# Designing a minibinder against a DUF2442 protein

The target is a DUF2442 domain-containing protein from Bacillota.

Target sequence: MQSPDIKSVEILKEYSLILTFTNGEIKIFNMKPYLKYPIFKPLNNENEFKMFSIIDGTIEWNCGAELSIDTFYLGSKKFNKEELKEM

Starting binder sequence: MKDYKFLYSEKGEYNIYIRERKGKKILAVELLNFPNNKSIFISGSKVKIEDEKDIDKLKEIVEKLFL

This is the structural model for those sequences.
Amino acid sequence: MQSPDIKSVEILKEYSLILTFTNGEIKIFNMKPYLKYPIFKPLNNENEFKMFSIIDGTIEWNCGAELSIDTFYLGSKKFNKEELKEM
Amino acid sequence: MKDYKFLYSEKGEYNIYIRERKGKKILAVELLNFPNNKSIFISGSKVKIEDEKDIDKLKEIVEKLFL
């Protein structure tokens, strides 16, 4: 099976993304390690990090940088939303 | 990666691809040289591609923006 498309994105603190995929999975992805690459360096600004759209099933930031669907899906961890709601 | 057209391999370091989105060509780079032997695909939709056959120029772009 190929990686599913990203359906929605929610930003958490410290450059983490909650990703909901078209197959119903909800996973968390840490974007911080990617900010060292020059094309992603604008995202070190929190306002730039918030400026993205979902295009072709993945995330494209306003600065023009994007990761593949496979990078997001295979690099994400399963996420339990109940733990976020408990406070 | 069905929609990636391969252009060039810098063996052991990175591969260069072209993707298309609504008729526009998008530079995509697969980074290879990681400690745990993983690869990462990064695209730059605002990166200008003047000539996809000019591999030397594409390598300069990759080295400047993707490495």

All structures and binding effects described here are predicted by computation, not measured.

## Mutant 1

Problem: In the binder's fourth strand, what does changing phenylalanine 41 to proline do?

Solution: Predicted affinity decreases sharply. Pro41 still pairs with target Ser68 but loses the backbone hydrogen bond to target Thr71, probably because proline has no amide hydrogen. Binder Ile42 also leaves target Tyr37. The starting design remains the parent sequence, which changes only when a mutant outranks it.

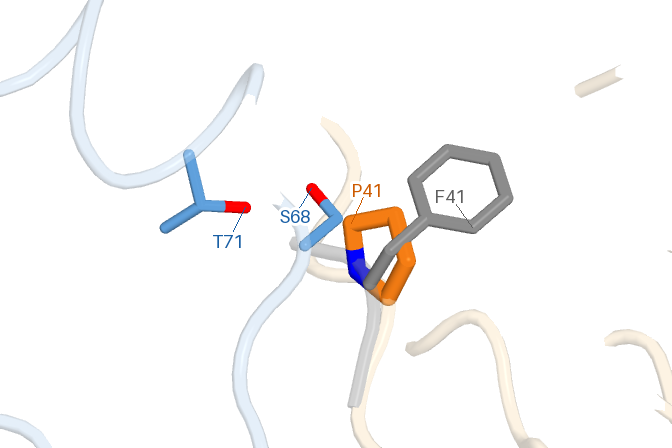
Phenylalanine 41 to proline, with the old side chain gray, the new one orange, and target Ser68 and Thr71 blue. In every panel, a dashed line is a polar contact in that particular model; the description keeps to bonds found in a majority of the models.

## Mutant 2

Problem: What follows from changing arginine 19 to aspartate in the binder's second strand and phenylalanine 34 to aspartate in a loop?

Solution: The mutant ranks worse. Position 19 loses its salt bridge to target Glu66, and position 34 its faint contact with target Tyr37. Added negative charge may suit this acidic surface poorly, though neither replacement is tested alone.

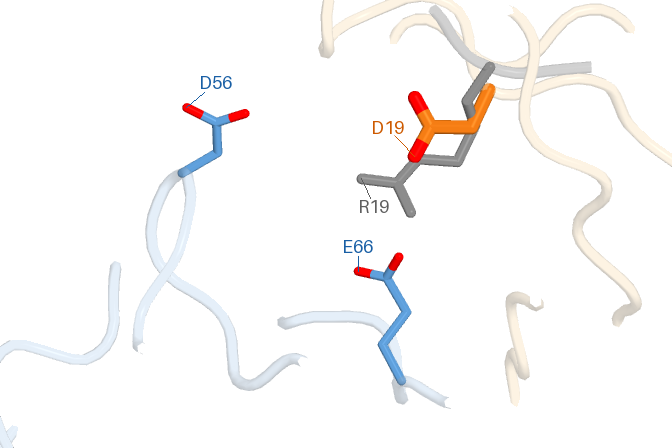
Arginine 19 to aspartate, with target Asp56 and Glu66.

## Mutant 3

Problem: How does the binder fare with leucine 31 to tyrosine in its third strand and leucine 67 to histidine at its C-terminus?

Solution: The pair is strongly disfavored by the calculation. Tyr31 rests against target Tyr37 as leucine did, while position 67 stops grazing that residue but stays near target Pro38. These small differences do not explain the large penalty.

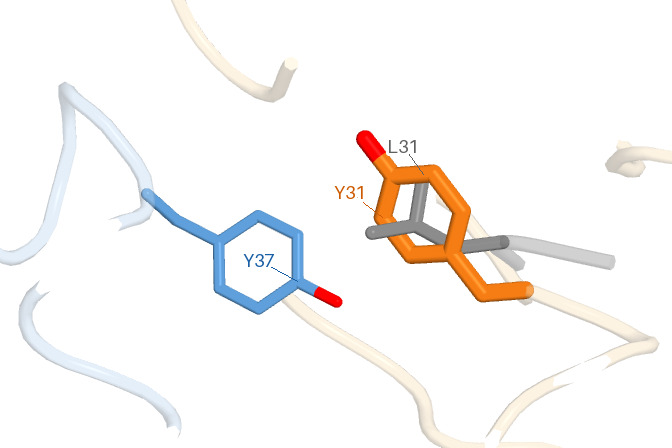
Leucine 31 to tyrosine, with target Tyr37.

## Mutant 4

Problem: What is the effect of isoleucine 42 to arginine in the binder's fourth strand?

Solution: It is predicted to destabilize the complex greatly. Ile42 lies against target Tyr37 and Phe40, whereas arginine forms salt bridges with target Asp56 and Glu66, rearranging those of binder Arg19 and Arg21. The new pairings apparently cannot repay the lost hydrophobic packing.

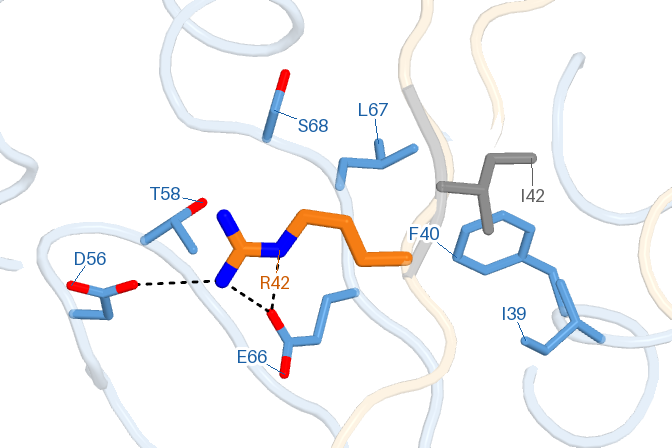
Isoleucine 42 to arginine, with target Phe40, Asp56, Glu66 and Ser68.

## Mutant 5

Problem: What about isoleucine 42 to histidine, together with lysine 64 to alanine in the binder's helix?

Solution: This ranks far worse. His42 leaves the aromatic patch and hydrogen-bonds to target Glu66, while backbone bonds to target Ser68 and Thr71 shift from binder Phe41 to Ile40. Binder position 64 skims target Pro38 either way. Lost packing at 42 is a plausible cause, but is not isolated.

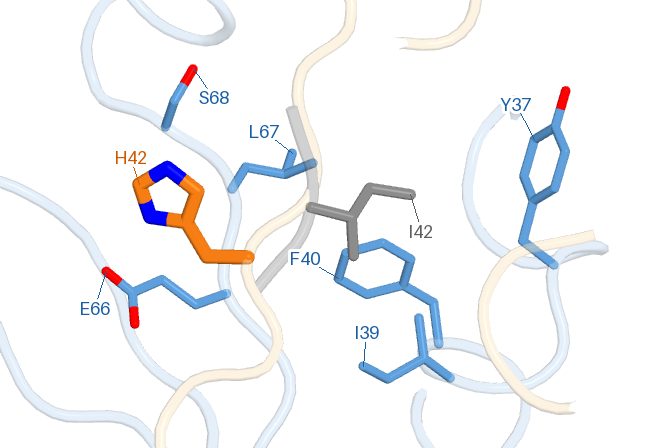
Isoleucine 42 to histidine, with target Tyr37, Phe40 and Glu66.

## Mutant 6

Problem: How does glycine 44 to asparagine, in the binder's fourth strand, compare with the parent sequence?

Solution: It is computed to be unfavorable. Glycine only brushes target Ile39 and Gly64, while asparagine presses against them and Ala65. Binder Ser45 loses a hydrogen bond to target Gly64, and binder Ile42 leaves target Tyr37, suggesting that the added bulk displaces its neighbors.

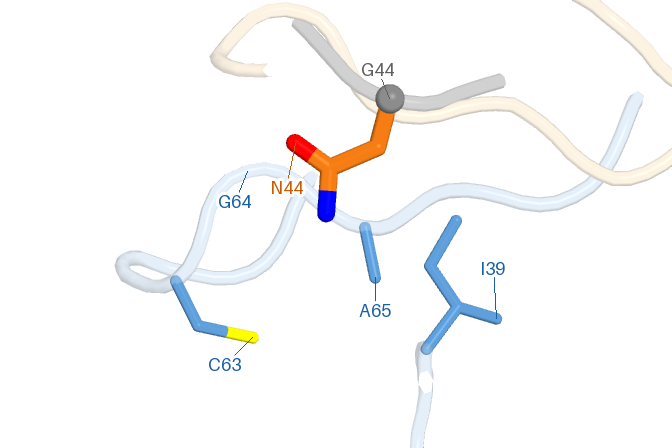
Glycine 44 to asparagine, with target Ile39, Gly64 and Ala65.

## Mutant 7

Problem: What happens with glycine 44 to threonine?

Solution: Predicted affinity decreases steeply. Thr44 contacts target Ile39 and bonds to the target backbone at Gly64, but binder Ser45 and Lys46 lose their side-chain bonds to target Gly64 and Asn62. A branched residue may crowd the adjoining loop.

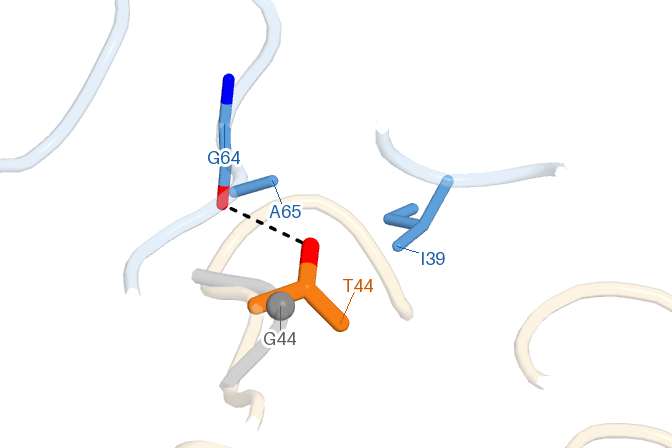
Glycine 44 to threonine, with target Ile39, Gly64 and Ala65.

## Mutant 8

Problem: What results from lysine 22 to asparagine in a binder loop, combined with phenylalanine 41 to valine?

Solution: The mutant ranks better and becomes the parent sequence. Position 22 has no lasting target contact before or after, and Val41 preserves the packing against target Ser68 and the backbone bonds to Ser68 and Thr71. Valine's preference for strands may help, but the contacts do not reveal which replacement matters.

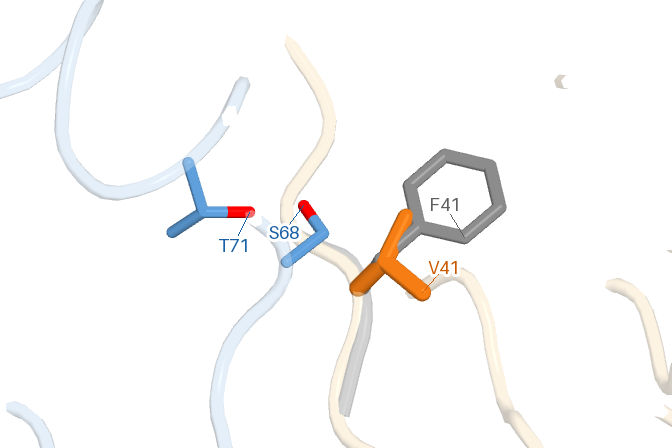
Phenylalanine 41 to valine, with target Ser68 and Thr71.

## Mutant 9

Problem: In the binder's second strand, what does arginine 21 to asparagine do?

Solution: It is disfavored by the calculation. Arg21 leans on target Ile55 and forms salt bridges with target Asp56, Glu60 and Glu66. Short, neutral asparagine hardly reaches Ile55 and Asp56, so length and charge both seem useful.

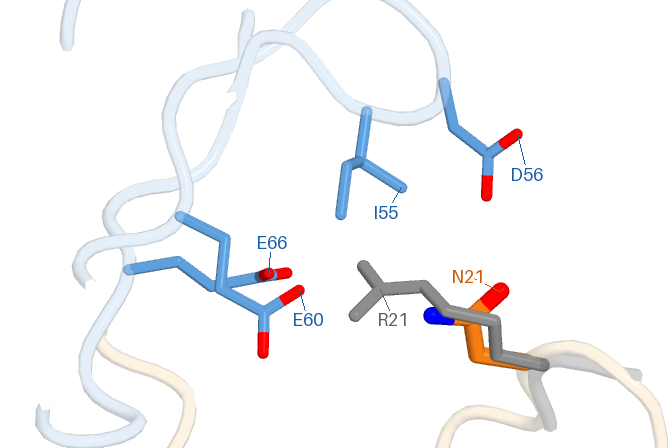
Arginine 21 to asparagine, with target Ile55, Asp56, Glu60 and Glu66.

## Mutant 10

Problem: How does serine 43 to arginine, in the binder's fourth strand, fare?

Solution: Predicted affinity increases, and the replacement joins the parent sequence. Arg43 keeps serine's backbone pairing and packing with target Glu66 and adds salt bridges to target Asp56 and Glu66. Binder Arg19 switches from Glu66 to Asp56, and binder Arg21 releases target Glu60. The extra positive charge probably complements this acidic patch.

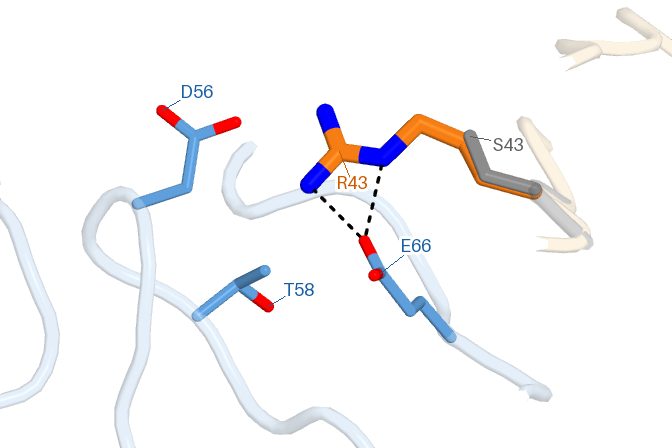
Serine 43 to arginine, with target Asp56, Thr58 and Glu66.

## Mutant 11

Problem: What follows from changing the binder's valine 41 to serine?

Solution: The replacement is predicted to destabilize the complex. The backbone bonds survive, but position 41 no longer nestles against target Ser68, and binder Arg43 loses its salt bridges. Small, polar serine may support the strand less well.

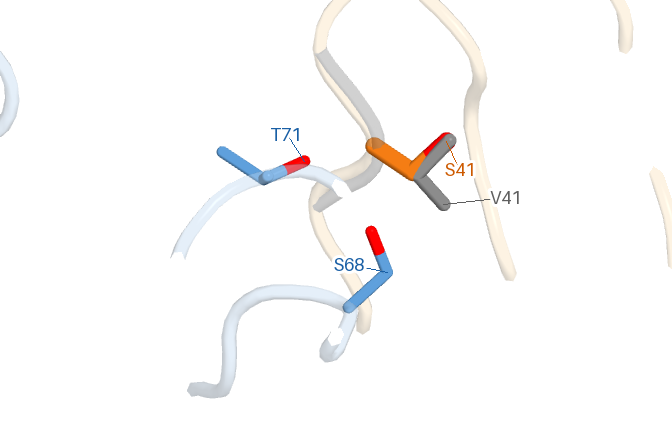
Valine 41 to serine, with target Ser68 and Thr71.

## Mutant 12

Problem: What is the effect of leucine 31 to alanine in the binder's third strand?

Solution: It ranks far worse. Alanine cannot reach target Tyr37, which leucine covered. Binder Phe34 settles against target Tyr34 and Tyr37, but apparently does not make up for the missing nonpolar bulk.

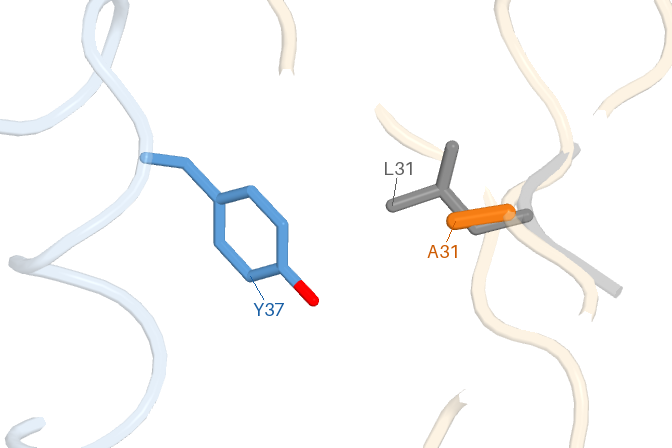
Leucine 31 to alanine, with target Tyr37.

## Mutant 13

Problem: How does the binder respond to arginine 43 to alanine, plus lysine 46 to proline in the following loop?

Solution: The pair is computed to be highly unfavorable. Position 43 loses its salt bridges. Pro46 gives up lysine's hydrogen bond to the backbone of target Asn62 and its packing along Cys63 and Gly64, while binder Ser45 loses side-chain bonds to target Glu60 and Gly64. Either replacement could contribute.

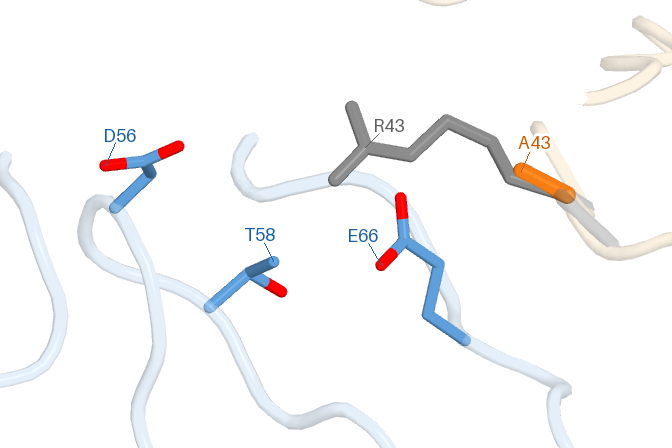
Arginine 43 to alanine, with target Asp56, Thr58 and Glu66.

## Mutant 14

Problem: What do tyrosine 4 to leucine and lysine 46 to tyrosine, both in binder loops, do together?

Solution: Predicted affinity decreases greatly. Position 4 loses a marginal contact with target Ser68, and position 46 lets go of target Asn62, Cys63 and Gly64. Losing lysine's long, flexible reach seems the likelier cause, although that is not tested separately.

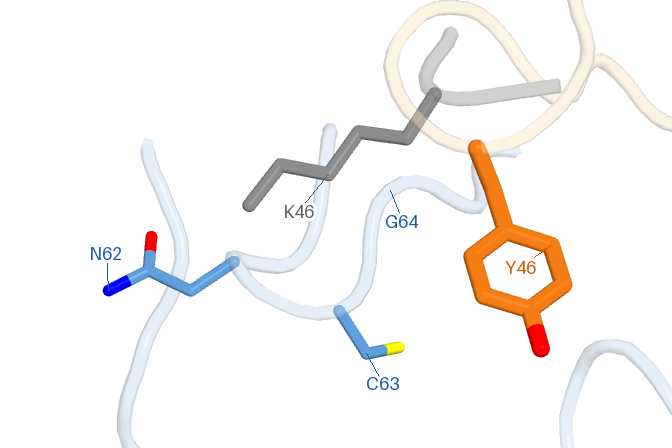
Lysine 46 to tyrosine, with target Asn62, Cys63 and Gly64.

## Mutant 15

Problem: What happens with isoleucine 40 to leucine in the binder's fourth strand?

Solution: The mutant ranks worse. Both isomers sit against target Tyr34, Tyr37 and Thr71, so the contacts offer no explanation. Isoleucine's branching near the backbone may suit the strand better.

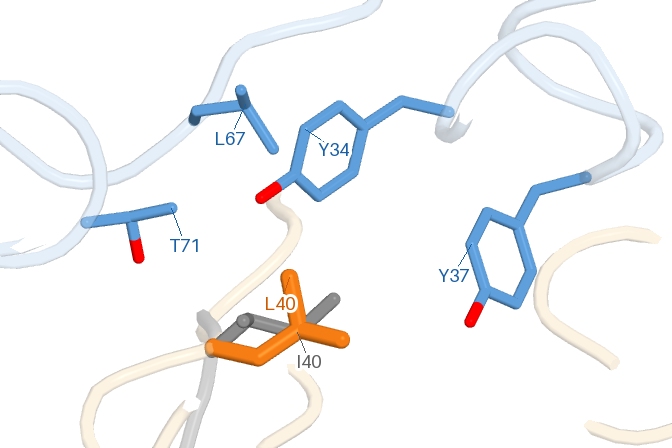
Isoleucine 40 to leucine, with target Tyr34, Tyr37 and Thr71.

## Mutant 16

Problem: In the same strand, what results from arginine 43 to glycine with glycine 44 to serine?

Solution: The combination is disfavored by the calculation. Gly43 retains backbone pairing with target Glu66 but loses arginine's packing and salt bridges, while Ser44 meets target Ile39. Target Asp56 loses its bridge to binder Arg21 and lies near the like-charged binder Asp3. Poorer charge pairing and crowding at 44 may both contribute.

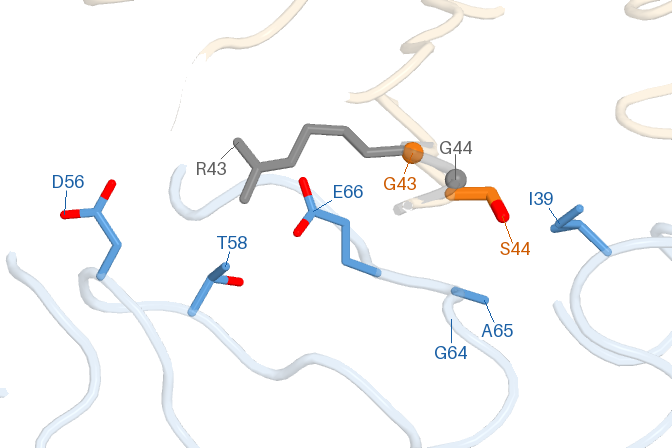
Arginine 43 to glycine and glycine 44 to serine, with target Ile39, Asp56, Gly64 and Glu66.

## What the predictions favor

The best design carries lysine 22 to asparagine, phenylalanine 41 to valine and serine 43 to arginine. It ranks far better than the start, and its interface is modelled with confidence.

Final binder sequence: MKDYKFLYSEKGEYNIYIRERNGKKILAVELLNFPNNKSIVIRGSKVKIEDEKDIDKLKEIVEKLFL

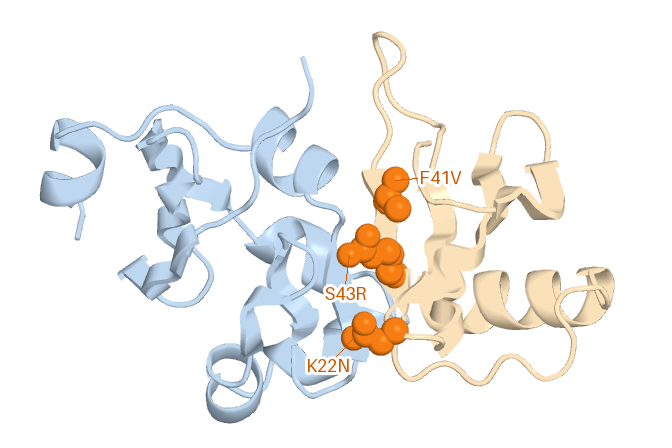
The final complex, with the target pale blue, the binder pale orange and side chains that differ from the start as orange spheres.

The predictions favor a binder strand whose backbone pairs with target Glu66 and Ser68. Valine does well at binder position 41, where proline and serine rank worse. The target's aromatic patch of Tyr34, Tyr37 and Phe40 is best served by the binder's aliphatic Leu31, Ile40 and Ile42, while its acidic patch of Asp56, Glu60 and Glu66 suits arginine at binder positions 21, 43 and probably 19. Binder Gly44 appears to leave room for Ser45 and Lys46 to hydrogen-bond to the target backbone. Binder Leu65 and Phe66 contact target Ile39 but are never varied.

The calculations argue against trimming the binder's Leu31 or Arg21, placing polar residues at 42, adding bulk at 44 and, less certainly, replacing Lys46. New contacts seem to help most when the existing backbone pairing and hydrophobic packing survive.